# Tuning a minibinder against the UPF0235 protein DMR_21810

The starting design is a helical minibinder of 77 residues, set against the UPF0235 protein DMR_21810 from Desulfovibrionaceae.

Target sequence: MARQASAQCVSPATGPASGDADRPVFVAPAGDGAWTLRVAVTPGGAKDALAGLAEDRLRVRLRAKAVEGQANAALTDFVARCLGVKPRQVRIISGEKSRKKTLRIETESEPDWPRAAGTGCD

Starting binder: GPLSKKEVVRNFKEFIKMWEKAYEEGDEDFAENNPQYEAFYDFMDEQIFRFDEDFDDNEDPKDIFKRVKEKLKAELQ

The binder's first helix places Trp19 and Tyr23 against the target's loops around Gly44 and Lys65. On its third helix, Tyr41 covers the target's Thr42 to Gly45 stretch, while nearby acidic residues pair with target Arg59 and Arg61. The following binder loop runs past target Ser98, Arg99 and Lys100.

All structures here are computed, and every verdict on binding is a prediction from a modeled interface. Each mutant is built on, and compared with, the best design so far, called the template.

## 1. D57E

Binder Asp57, in the loop after helix 3, hydrogen bonds to the target's Asn72. Lengthening it to glutamate is predicted to be neutral, and the template stays. Glu57 keeps that bond and touches target Gly69, but approaches the like charge of target Glu96, which may cancel any gain.

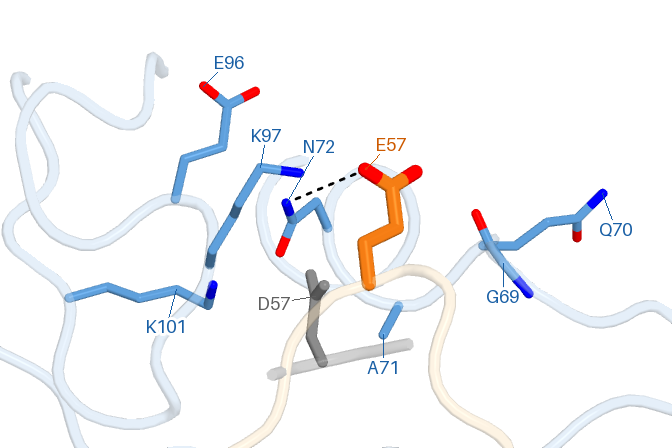
D57E near target Gly69, Asn72 and Glu96, with the old side chain gray, the new one orange and target residues blue. In every panel, a dashed line is a polar contact in that particular model; some don't hold up in repeat predictions, and the text doesn't count them.

## 2. F55Y

In the same loop, Phe55 rests against target Pro43 and Arg99. With tyrosine here, predicted binding is about the same. The ring keeps both partners and reaches target Val41, but its hydroxyl finds no hydrogen bond across the interface. Phe55 stays.

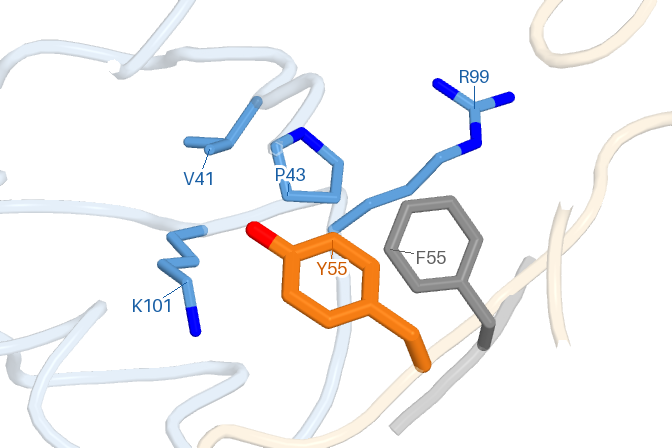
F55Y beside target Val41, Pro43 and Arg99.

## 3. D57Y

Tyrosine replaces Asp57, the hydrogen-bond partner of target Asn72. The mutant comes out level in the prediction and is not kept. Tyr57 trades that bond for packing against target Ala66, Lys97 and Lys101 and a backbone bond with Val67, so this position seems to accept quite different chemistry.

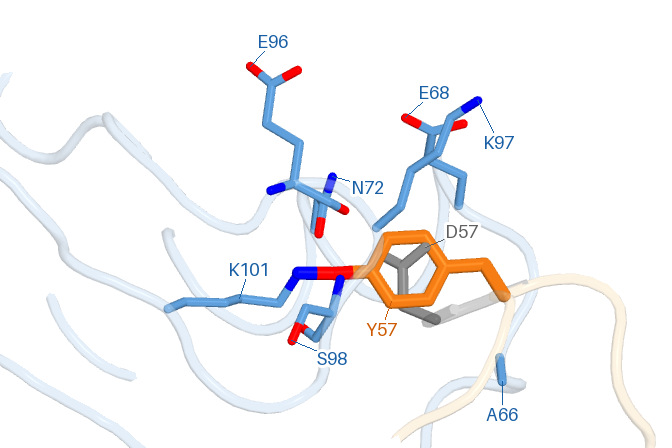
D57Y among target Ala66, Asn72, Lys97 and Lys101.

## 4. I48R

Ile48, on helix 3, leans on the target's Arg99. Arginine is predicted to be neutral, leaving the template unchanged. However, the binder adopts a different pose in which Arg48 only grazes target Lys97, so this says little about whether the original arrangement tolerates a positive charge.

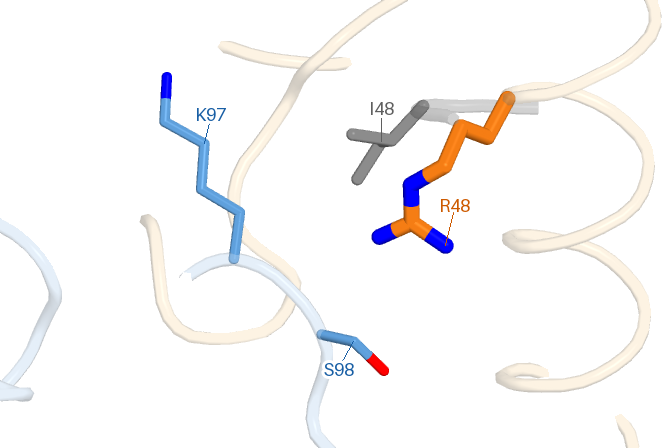
I48R near target Lys97 and Ser98, with the old binder laid onto the new pose.

## 5. Y41F

Tyr41 packs against target Thr42, Gly44, Gly45 and Arg61, and hydrogen bonds to the backbone of Pro43 and Gly45. The phenylalanine mutant comes out ahead in the prediction and becomes the template.

Phe41 keeps the packing without those bonds. Elsewhere, binder Glu24 gains a salt bridge to target Lys65 and binder Tyr37 meets target Ala46, while binder Glu28 stops packing on target Arg63. Glycines leave the backbone exposed for a flat ring, which may settle better without a hydroxyl to accommodate.

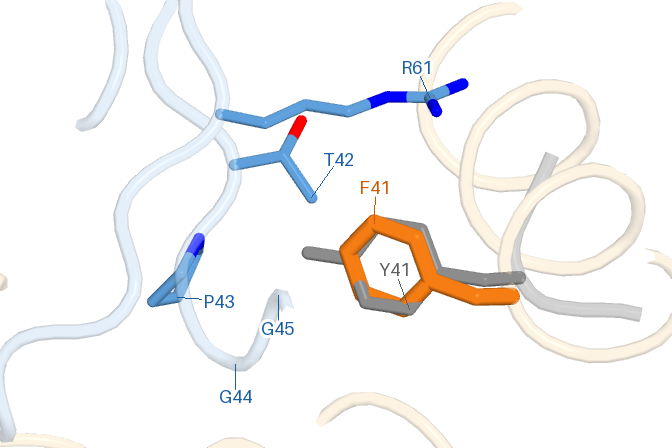
Y41F against target Thr42, Pro43, Gly44, Gly45 and Arg61.

## 6. E46K

Glu46, on helix 3, forms a salt bridge with target Arg59. Reversing its charge makes the design far less likely to bind, by the model, and Glu46 stays. No reliable pose emerges, probably because an attraction to this arginine has become a repulsion.

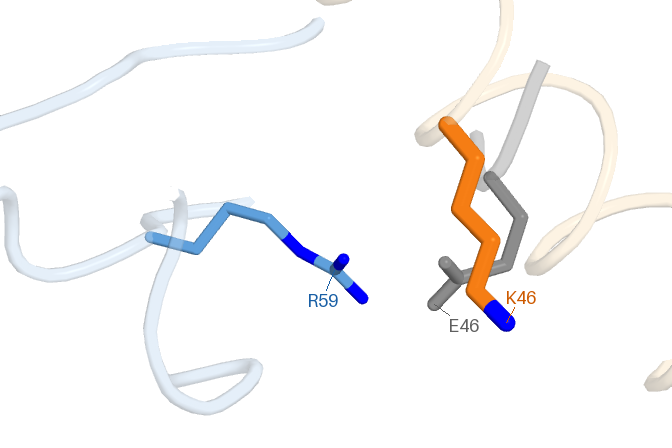
E46K beside target Arg59.

## 7. F51H

Phe51, late in helix 3, has no consistent contact with the target. Histidine here is predicted to be strongly deleterious and is dropped. The complex has no dependable pose, and interface contacts cannot explain why. Perhaps the hydrophobic ring supports the binder's own fold.

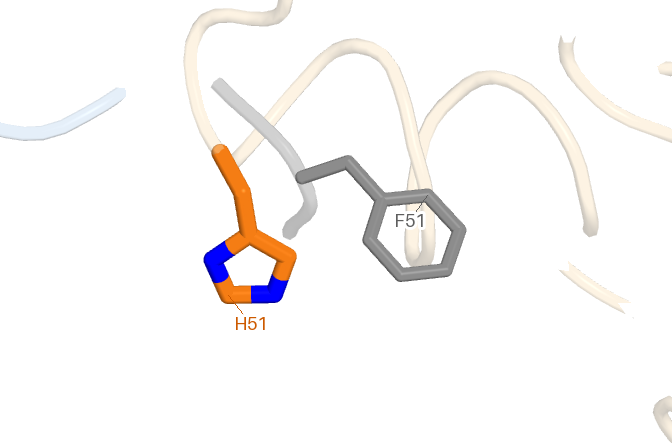
F51H laid onto the earlier design's pose, with no target residue close enough to draw.

## 8. D45E

Asp45, on helix 3, touches and hydrogen bonds to target Thr42 and forms salt bridges with Arg59 and Arg61. The glutamate version is expected to be a stronger binder and takes over as template.

Glu45 has the same partners, but binder Tyr23 gains hydrogen bonds with the target backbone at Arg63 and Ala64, while binder Tyr37 leaves target Ala46. The extra methylene may let the acid hold its arginines while helix 1 seats more comfortably.

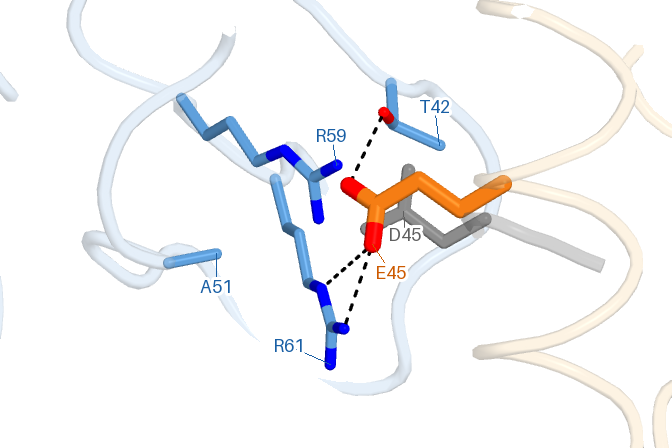
D45E with target Thr42, Arg59 and Arg61.

## 9. E28W

Glu28, on helix 2, now lies against target Lys47. With tryptophan, predicted binding is weaker, so the template stands. Trp28 packs on target Ala46 and Arg63, but binder Trp19 and Tyr23 lose hydrogen bonds to target Gly44 and Arg63, respectively. The bulky ring seems to make room at its neighbors' expense.

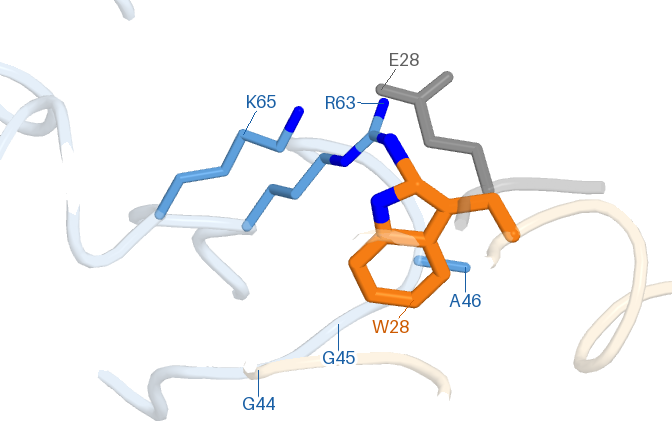
E28W near target Ala46 and Arg63, with the old binder laid onto the new pose.

## 10. E32D+E53M

Glu32, on helix 2, pairs with target Lys47, and loop residue Glu53 bonds through its backbone to target Arg99. Together the mutations are predicted to be beneficial, and both are carried forward.

Asp32 and Met53 preserve those interactions. Binder Glu45 adds packing on target Arg61, and binder Asp57 leaves target Gly69 and gains a salt bridge to Lys101. The benefit may be indirect and cannot be assigned to either mutation.

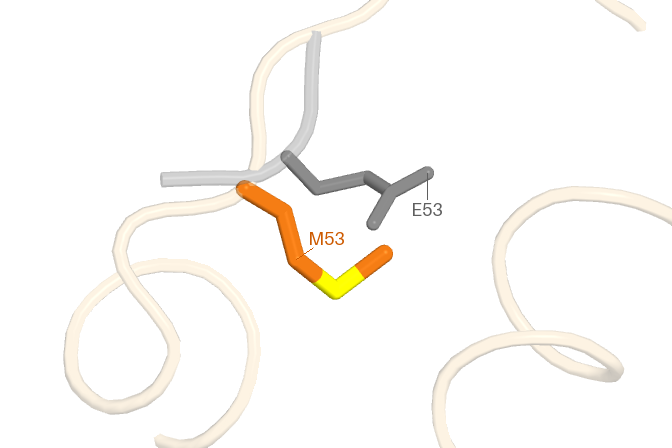
E53M, with no target residue close enough to draw.

## 11. E45D+F49W

Glu45 engages target Thr42, Arg59 and Arg61, while Phe49, a helical turn away, covers target Ala40, Ala54 and Arg59. This mutant comes out behind in the prediction and is set aside.

Asp45 keeps the salt bridges but no longer packs on Arg61. Trp49 leaves Arg59 and reaches target Glu55, Arg99 and Lys100, while binder Trp19 and Tyr23 lose contacts with target Gly44. Shortening residue 45 plausibly undoes its earlier gain, so tryptophan's own effect is unclear.

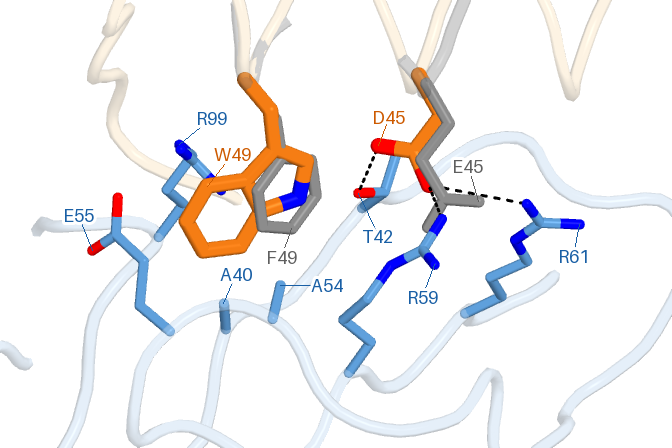
E45D+F49W near target Ala40, Thr42, Ala54, Arg59 and Arg61.

## 12. F41E+E45Q

Phe41 covers the target's Gly44 and Gly45, and both it and Glu45 contact target Thr42 and Arg61. The double mutant is expected to be a much weaker binder and is discarded. It has no convincing pose. Losing the ring, losing the salt bridges of residue 45, or both could be responsible.

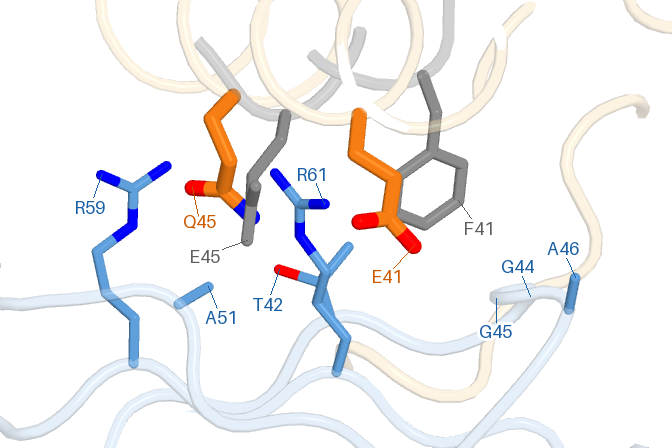
F41E+E45Q laid onto the earlier design's pose, near target Thr42, Gly44, Arg59 and Arg61.

## 13. E28D+F41A

Glu28 touches target Lys47, and Phe41 spans target Thr42, Gly44, Gly45 and Arg61. Shortening both puts the mutant far behind in the prediction, and neither change is kept.

Asp28 only brushes Lys47, and Ala41 scarcely reaches Arg61. Binder Tyr23 also loses contacts with target Gly44, Arg63 and Ala64. The missing ring is the likelier cause, though the mutations are not separated.

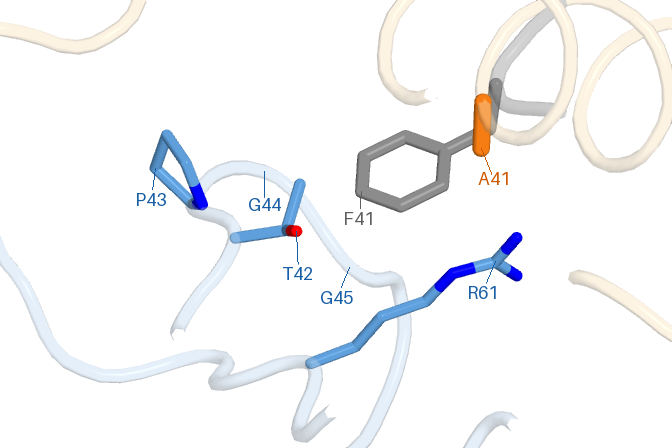
F41A beside target Thr42, Gly44, Gly45 and Arg61.

## 14. D57E

In the current template, Asp57 touches target Ala71 and pairs with Lys101. Glutamate is again predicted to be neutral, so Asp57 remains. Glu57 stays on Ala71 and swaps the salt bridge for a hydrogen bond to target Asn72, apparently an even trade.

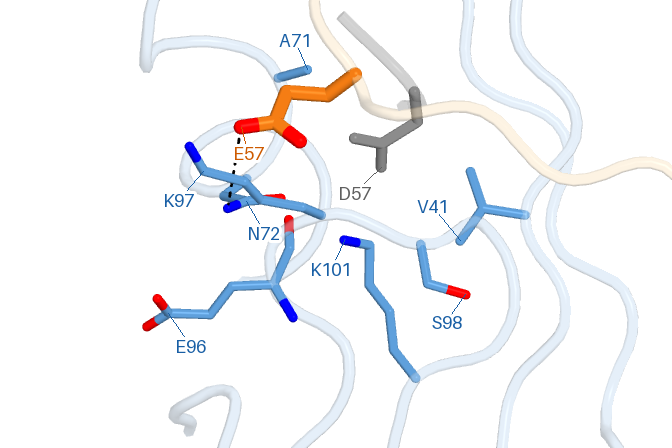
D57E near target Ala71, Asn72 and Lys101.

## 15. E38Q+N58D

Glu38, on helix 3, no longer has a lasting target contact, and loop residue Asn58 rests on target Glu68. The pair is more likely to bind, by the model, and becomes the template.

Gln38 also makes no regular contact. Asp58 packs against target Val67 and Glu68 and hydrogen bonds to the backbone of Gly69. A carboxylate accepts bonds from backbone amides well, which could explain the gain, but Gln38 may contribute too.

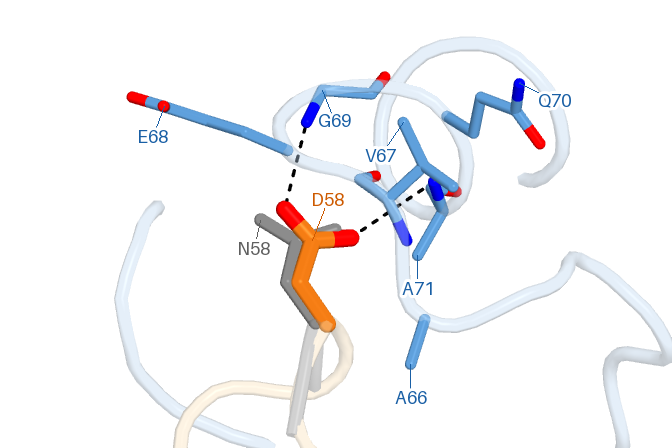
N58D beside target Val67, Glu68 and Gly69.

## 16. Y23H+F55L

Tyr23 packs on target Gly44, Arg63 and Lys65 and hydrogen bonds along the Arg63 to Lys65 loop. Phe55 sits on target Pro43 and Arg99. With both replaced, predicted binding is far weaker, and the template holds. No trustworthy pose is found. Shrinking aromatic contacts in separate regions probably removes too much packing, though each one's share is unknown.

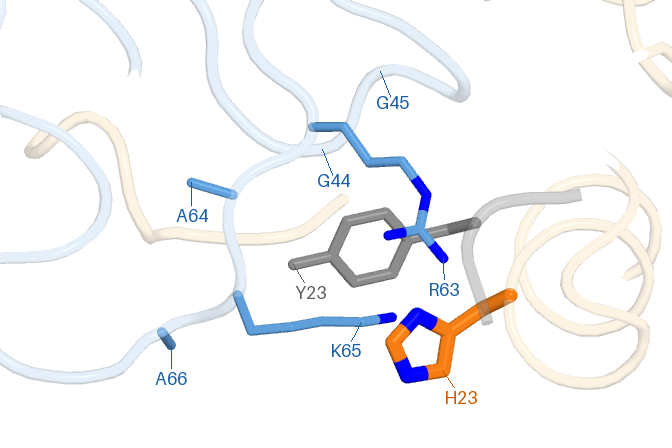
Y23H laid onto the earlier design's pose, near target Gly44, Arg63, Ala64 and Lys65.

## 17. Q36E+D57E

Gln36, on helix 3, has no persistent target contact, while Asp57 meets target Ala71 and Lys101. The combination is predicted to be deleterious and is not adopted.

Glu36 remains off the interface, and Glu57 keeps both partners while adding a bond to target Asn72, so the contacts do not explain the decline. D57E was neutral on earlier templates, which points tentatively to Q36E or to the new neighbor, binder Asp58.

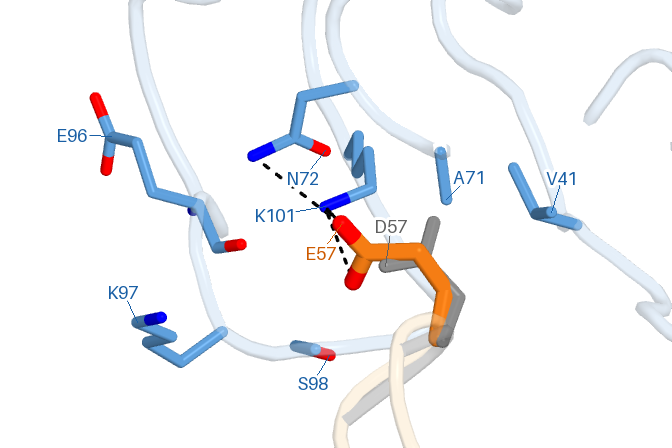
D57E with target Ala71, Asn72 and Lys101.

## 18. Y23Q

Tyr23, on helix 1, bridges target Gly44 and the Arg63 to Lys65 loop. Glutamine makes the design much less likely to bind, by the model, so tyrosine stays. Gln23 touches only target Ala64, and binder Glu24 loses its salt bridge to target Lys65. A flexible amide apparently cannot replace the broad ring and its hydroxyl.

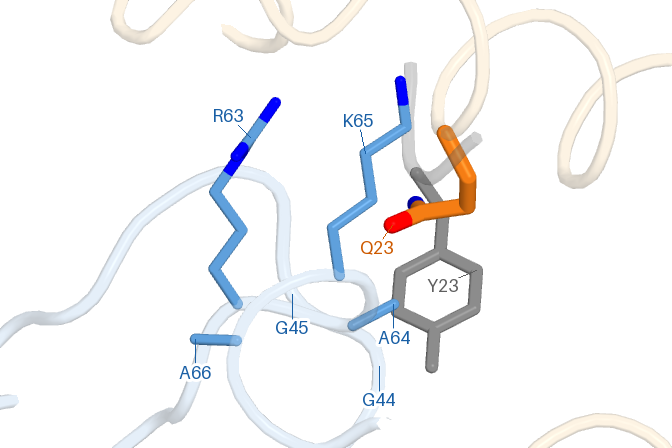
Y23Q near target Gly44, Arg63, Ala64 and Lys65.

## 19. D56P

Loop residue Asp56 packs against target Lys97 and forms a salt bridge with it. The proline mutant is expected to be a weaker binder and is not kept. Pro56 has no stable target contact, and binder Asp58 loses its hold on target Glu68 and Gly69. Proline removes the charge and probably also restricts the loop's shape.

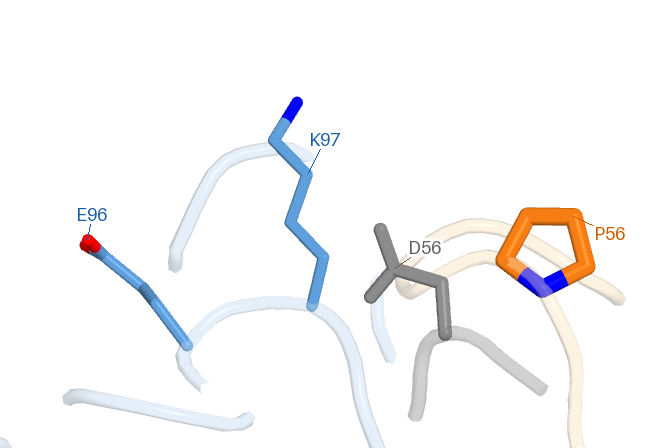
D56P near target Glu96 and Lys97.

## What this target wants from a binder

The best design is mutant 15, carrying E32D+E38Q+Y41F+D45E+E53M+N58D. It comes out far ahead of the start in the prediction, with a confidently modeled interface.

Final binder: GPLSKKEVVRNFKEFIKMWEKAYEEGDEDFADNNPQYQAFFDFMEEQIFRFDMDFDDDEDPKDIFKRVKEKLKAELQ

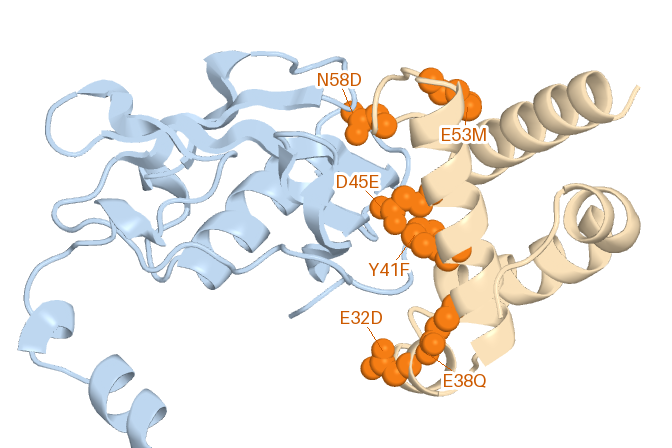
The final complex, with the target pale blue, the binder pale orange and side chains that differ from the start as orange spheres.

The predictions favor aromatic rings on the target's exposed loops. Binder position 23 does best with tyrosine against target Gly44 and Arg63 to Lys65, and position 41 with phenylalanine over target Gly44 and Gly45. Position 55 accepts either ring against target Pro43 and Arg99, while binder Phe49 covers target Ala40 and Ala54.

Around these, they favor acids facing the target's basic residues: Glu45 toward Arg61, Glu46 toward Arg59, and Asp56 toward Lys97. Glutamate is preferred to aspartate at 45. Asp32 and Asp58 fit the favored design, though each arrived with another mutation, and position 57 is fairly tolerant.

The modeled outcomes argue against lysine at 46, a bulky ring at 28, proline at 56, and giving up the rings at 23 or 41. They also favor keeping Phe51, even though it makes no consistent contact with the target.